The target was a PBS lyase from Chloroflexota, or possibly one domain of it.

Target sequence: MVSRIKSLIAELTCDDVIRCQNARRALVAMGHPAVGPLIKGLSNEKHWVRWEAAKALSQIGDAAAARALTKALEDEEFDVRWLAAEGLIAIGRKGLPYLLAALADHGDKSLWLRQGAHHVLHDIDRGKLDETLRPVMAAVGDAAPAHEVLQAAKKALDVIRKR

The binder was an 82-residue minibinder with this starting sequence: SKKRELIYAIDFILVIAESVARSPDGTVEQFDFAESVLKKLKEELIEALKTGEINEKQYKQVDEIFKKVFNEVMELKEKAEQ

Modelled complex:
């Protein structure tokens, strides 16, 4: 298993896109054992490796990837940022503590993080956020002053951690 | 490679289509974001055509898919504005 995962991860870097995509599909089929190696792929220098890693993690939906996918909301490539948001949506509410922690830490200084959070929060709730998350959704919106996200995220994180 | 970029562009346009289809009752802000991402992708495709990294036939294939998804996003945005 470890040997096969290592081989498949190496295939993600190859120049043949079909082999690369087949390797991704095989890693997704393996599920949880592939998550750690895929998380490392989110930091690869090659754009398509980060793309395939984010895609694979979004298809697996394992909460172990939540911290790394939250960081990938700030990837330099917009398609990787979008896939990171899709990955956090697939993980669901188990990923929220990591997203909220990032927003509380530097949400006021990162437009990309606020945009990704808006994407994630809208789809997780599917139209109805609870009282805890609604202020965060408002704070990451285009009209809100960027600094408001810090307090909103910190309050939401405190509530979630007490539950 | 340029074949890689084309395939990833098509795959990403389809990812956006699935994302917006999940939330047809979404907000103007969400569809604005999807629109901005699609426009940036189109800029990258145009640049790839200008540099010869893709040819006109390849560009037209992706552009056909792009136009369909872009029109869908703009229709959803217009609906949300009402």

The site was mostly helical, and ran from the target's V17, W48 and W51, across F78 and W82, to H118, H119 and H122. Acidic residues lay along it, among them E77, D79, E86, D123 and D142. The binder met this surface with its first two helices and the loop between them. The structures and binding outcomes that follow were all computed, with no experimental measurement behind them. Each design was made from the current lead, initially the starting sequence, and compared with it.

The first design combined D to M at position 11 with V to G at position 15. The bottom line was far poorer predicted binding. On helix 1, the binder's D11 had hydrogen-bonded to the target's Q21 and rested against W51, while its V15 had touched the target's L83. Methionine cannot replace that hydrogen bond, and glycine both removes a side chain and tends to destabilize a helix. Either could have been responsible, and the variant gave no reliable bound structure to inspect. The lead was unchanged.

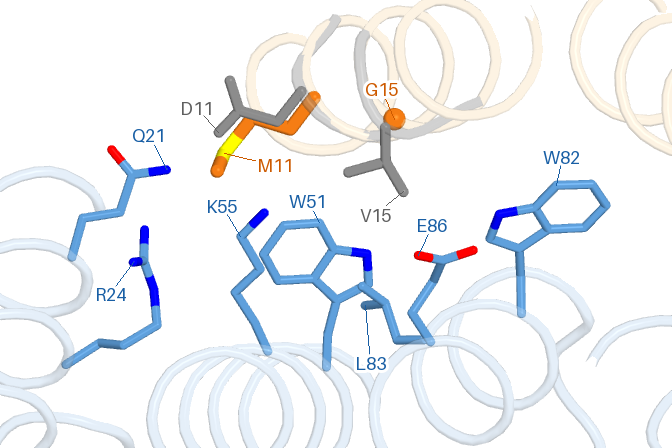
D to M at position 11 and V to G at position 15, laid onto the earlier pose near the target's Q21, W51 and L83, with old side chains gray, new ones orange and target residues blue. Throughout, dashed lines are the polar contacts of just the one model drawn; some don't hold up in repeat predictions, and the text doesn't count them.

The next design, F to K at position 12, was predicted to bind much less strongly than the current lead. The binder's F12, on helix 1, had nestled against the target's F78, D79 and W82, and with lysine there the complex could not be placed with confidence. This was a lone mutation, so the loss belonged to this position. A charged, flexible chain was presumably a poor substitute for a ring among aromatic neighbors, even with an aspartate nearby. F12 stayed.

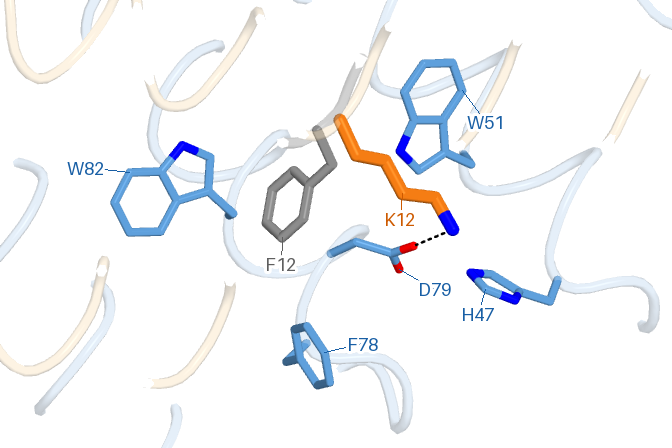
F to K at position 12, beside the target's F78, D79 and W82.

Introducing R to Q at position 4 and L to F at position 41 gave far looser binding in the prediction. The binder's R4, early in helix 1, had hydrogen-bonded to the backbone of the target's C14 and D15 and lain against D15, V17 and W48. The shorter glutamine reached only V17. On helix 2, L41 had touched the target's F78, but phenylalanine found no consistent partner. The binder's I16 also left W82, and its E29 left H118. With both mutations shedding contacts, the blame could not be divided, and neither was kept.

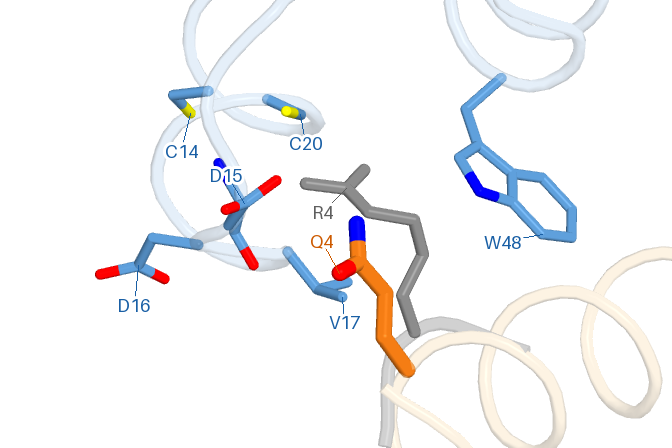
R to Q at position 4, with the target's C14, D15, V17 and W48.

When it came to Q to E at position 30 with V to T at position 37, both on helix 2, computed binding got worse. Glutamate kept the glutamine's hydrogen bond to the target's H122 and added contact with H118, but put a negative charge near D123. Valine had touched the target's F78 and W82, whereas the more polar threonine held only F78. Charge repulsion and thinner hydrophobic packing were both plausible causes, and the starting design remained the lead.

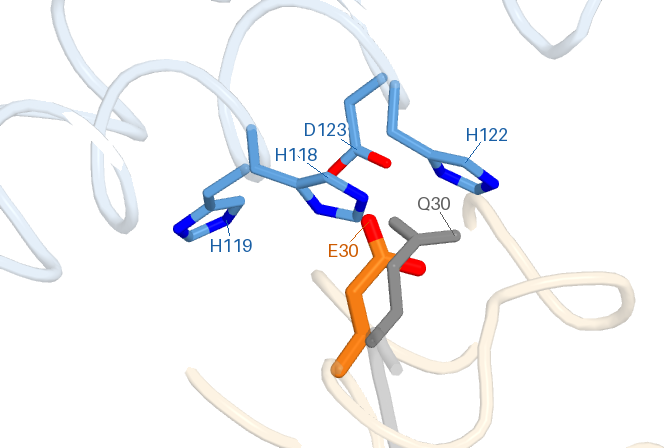
Q to E at position 30, among the target's H118, H119, H122 and D123.

For the design with F to Y at position 33, predicted binding was far stronger than that of the current lead. This helix 2 ring still lay against the target's W82 and Q115, and now reached H119 too. Nearby, the binder's R22 settled against I89 and D123, and the backbone of its T27 hydrogen-bonded to H122, although its E29 lost a hydrogen bond to H118 and its Q30 lost one to H122. My inference is that a more polar aromatic ring suited this border between a tryptophan and polar side chains. This design became the lead.

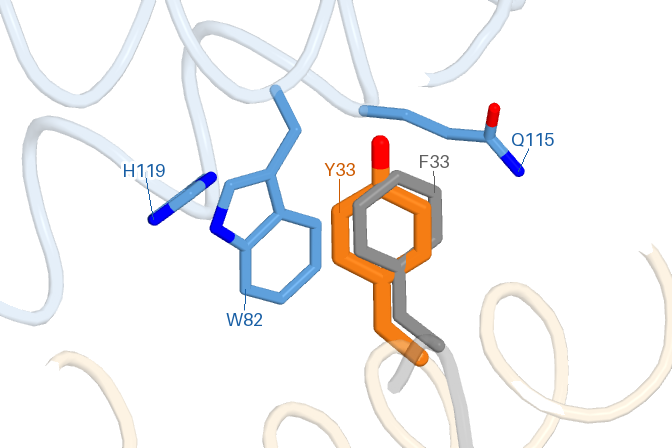
F to Y at position 33, against the target's W82, Q115 and H119.

According to the calculation, Q to H at position 30 together with E to R at position 44 probably raised affinity. In the lead, the binder's Q30 had hydrogen-bonded to the target's H118 and touched H119 and H122, while histidine touched only H122. Farther along helix 2, E44 had sat uncomfortably close to the target's E77. Arginine turned that like-charge encounter into salt bridges with E77 and D79, and kept the contact with F78. The charge reversal was the likelier source of the gain, though it was not tested alone. Both mutations were carried forward in the new lead.

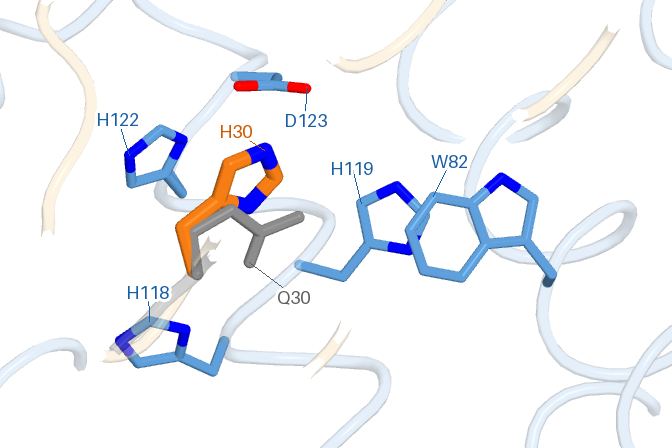
Q to H at position 30, near the target's H118, H119 and H122.

With D to H at position 11 and S to V at position 19, the predicted result was much poorer binding. The binder's D11 had hydrogen-bonded to the target's Q21, and its S19 had hydrogen-bonded to E86 while touching W82. Histidine is bulkier than aspartate, and valine has no hydroxyl to offer a carboxylate, so either might have unseated helix 1. No trustworthy complex emerged to settle the question, and the pair was dropped.

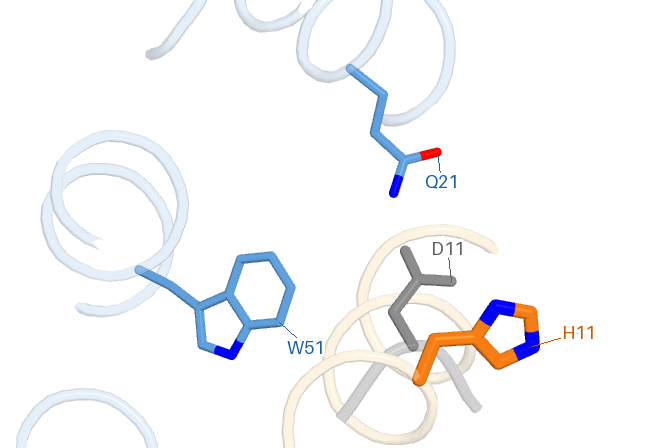
D to H at position 11, laid onto the earlier pose beside the target's Q21 and W51.

The design carrying E to F at position 29 and R to Q at position 44 was expected to bind less strongly than the current lead. Near the start of helix 2, phenylalanine kept the glutamate's contacts with the target's H118, G141 and D142. It removed a like charge beside D142, but also a hydrogen bond to that residue's backbone. Glutamine at position 44 still touched the target's F78 but gave up the salt bridges to E77 and D79, which I suspect was the larger cost. The lead stood.

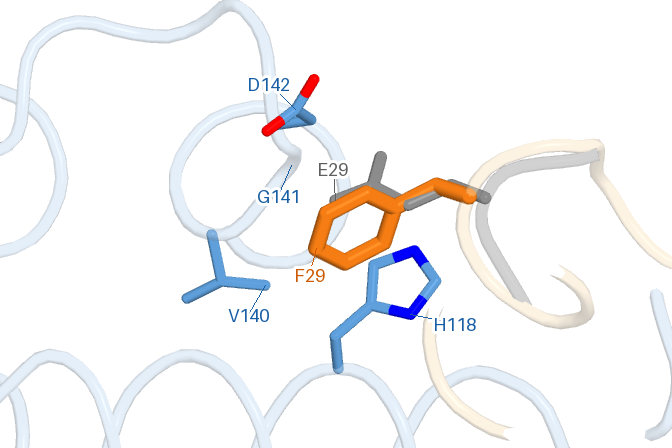
E to F at position 29, by the target's H118, G141 and D142.

On introducing L to M at position 41, we saw predicted binding hold steady. Methionine lay against the target's F78 just as leucine had, suggesting that either aliphatic side chain could cover this part of the ring. With nothing gained, the lead kept its leucine.

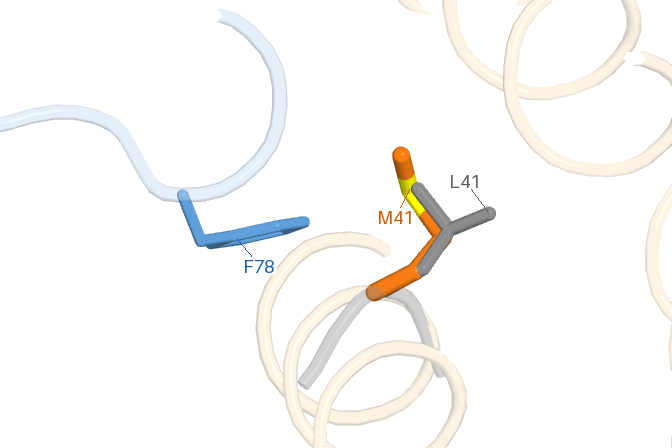
L to M at position 41, next to the target's F78.

As for I to M at position 16 with E to A at position 29, modelled binding stayed about where it was. On helix 1, methionine preserved the isoleucine's contact with the target's W82. Alanine only grazed H118, giving up the glutamate's contacts with G141 and D142 along with its unfavorable charge. Unless the mutations offset one another, the glutamate was contributing little overall. Neither was adopted.

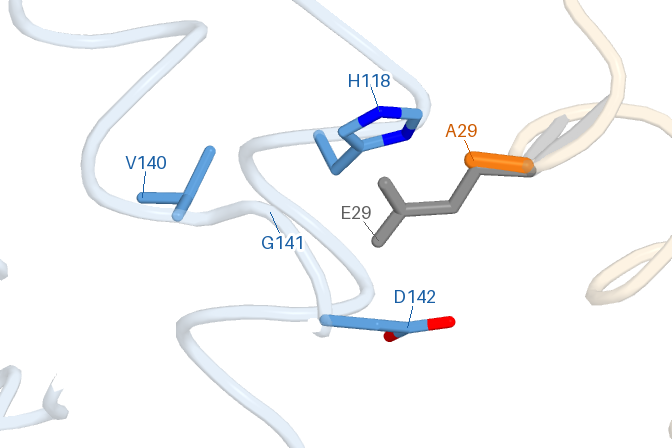
E to A at position 29, with the target's H118, G141 and D142.

Next came G to T at position 26, and its computed binding was weaker than the current lead's. The glycine, in the loop between the binder's helices, had only brushed the target's H122, and threonine both packed against it and hydrogen-bonded to it. But the binder's T27 lost its backbone hydrogen bond to H122, its S23 lost the bond to D123, and its R22 came away from I89. Glycine probably allowed a loop shape that a branched side chain disturbed, so the new contact came at its neighbors' expense. G26 was retained.

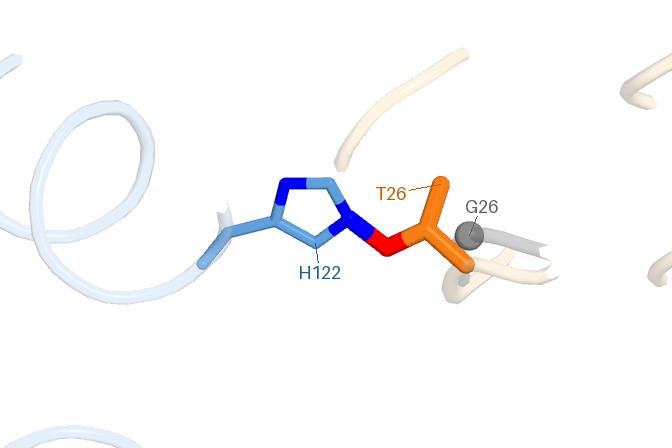
G to T at position 26, beside the target's H122.

In the model, E to Q at position 29 probably did not alter affinity. Glutamine kept the contacts with the target's H118, G141 and D142, including the backbone hydrogen bond, and exchanged the like-charge pairing for a further hydrogen bond to D142. That looked favorable, although the binder's D32 now sat near D142 and may have restored the repulsion. As with alanine, the position seemed to matter little, and the lead kept E29.

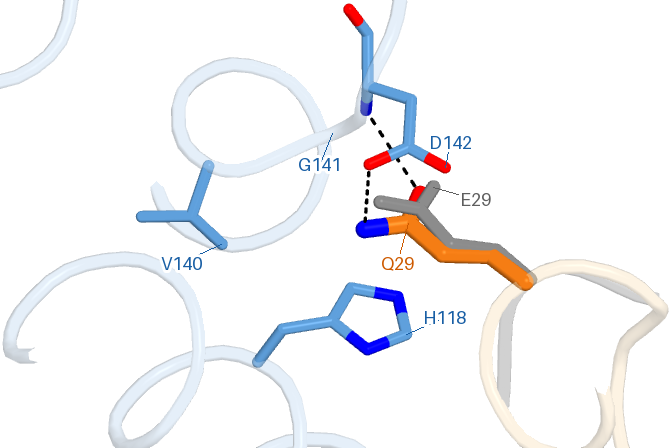
E to Q at position 29, facing the target's H118, G141 and D142.

For R to K at position 22 with Y to H at position 33, the upshot was essentially unchanged predicted binding. The binder's R22, at the end of helix 1, had formed salt bridges with the target's E86 and D123 and touched I89, whereas lysine scarcely reached E86. Histidine stayed against W82 and Q115 but lost H119. The contacts do not explain why these losses cost so little. The result did fit a preference for a polar ring at position 33, and argued against the H119 contact alone explaining tyrosine's advantage. The lead was unchanged.

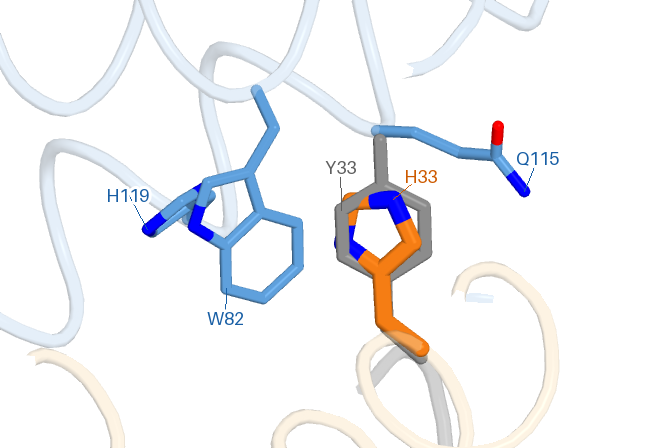
Y to H at position 33, with the target's W82, Q115 and H119.

The design with V to F at position 37 was predicted to bind about as strongly as the current lead. Phenylalanine touched the same target residues as valine, F78 and W82. There was apparently room for a larger hydrophobic side chain here but no reward for it, so valine stayed.

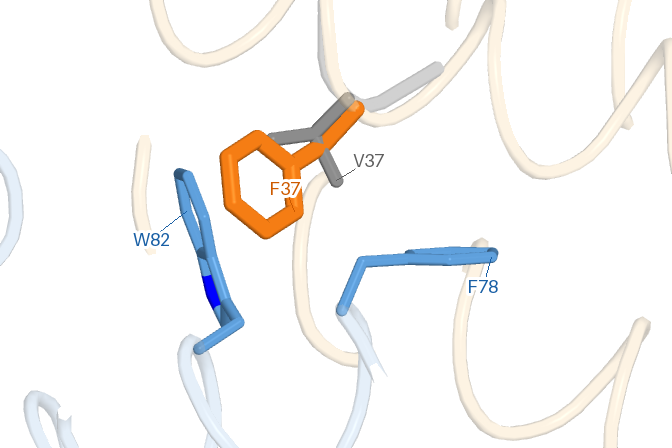
V to F at position 37, against the target's F78 and W82.

Introducing D to E at position 11 and R to L at position 44 loosened the predicted binding. Glutamate preserved the aspartate's contacts with the target's Q21 and W51 and added a salt bridge to R24. Leucine still touched the target's F78 but could not pair with E77 or D79, and the binder's A34 lost contact with W82. As with glutamine at position 44, the missing positive charge seemed the likelier cause, though again a second mutation came with it. Neither change was kept.

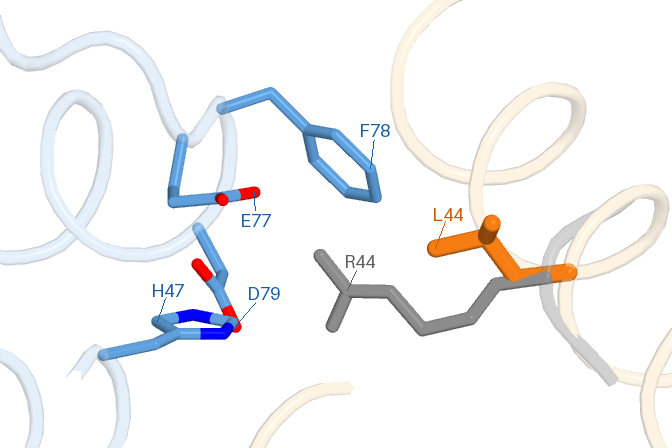
R to L at position 44, near the target's E77, F78 and D79.

The best design overall therefore carried Q to H at position 30, F to Y at position 33 and E to R at position 44. It was predicted to bind far better than the starting design, with a confidently modelled interface.

Final sequence: SKKRELIYAIDFILVIAESVARSPDGTVEHFDYAESVLKKLKERLIEALKTGEINEKQYKQVDEIFKKVFNEVMELKEKAEQ

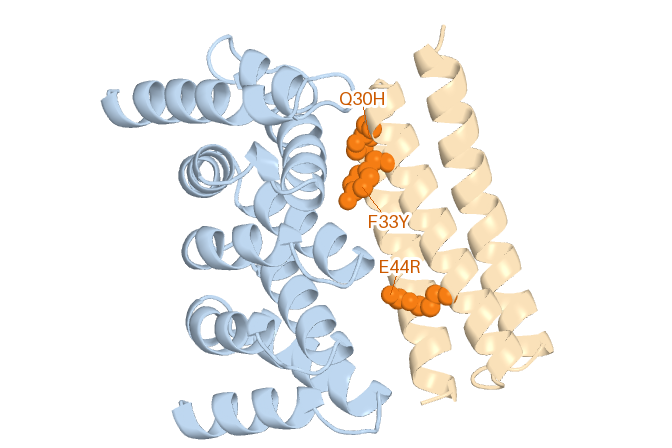
The final complex, with the target pale blue, the binder pale orange and the side chains that differ from the start shown as orange spheres.

For this target, the predictions favored hydrophobic cover over its F78 and W82, centered on the binder's F12 and supported by positions 16, 37 and 41. Those supporting positions tolerated methionine, phenylalanine and methionine respectively, without gain. They also favored a polar aromatic ring at binder position 33, where tyrosine gave the clearest single improvement, and glycine at position 26, which seemed to let the loop meet the target's H122 and D123. Arginine appeared to be preferred at position 44, opposite the target's E77 and D79, though that evidence came entirely from paired mutations.

On similarly paired evidence, the predictions supported keeping the binder's R4 against the backbone of the target's C14, an acid at position 11 facing Q21, V15 against L83, and S19 facing E86. The binder's Y8 lay against the target's W48 and W51 and hydrogen-bonded to E52, but was never varied. Position 29 accepted alanine or glutamine, and position 22 accepted lysine in the one pairing tried. The changes most clearly disfavored were lysine at position 12 and threonine at position 26. More tentatively, the predictions argued against placing acids beside the target's E77 or D123, and against a polar residue at binder position 37 or a bulky ring at position 41.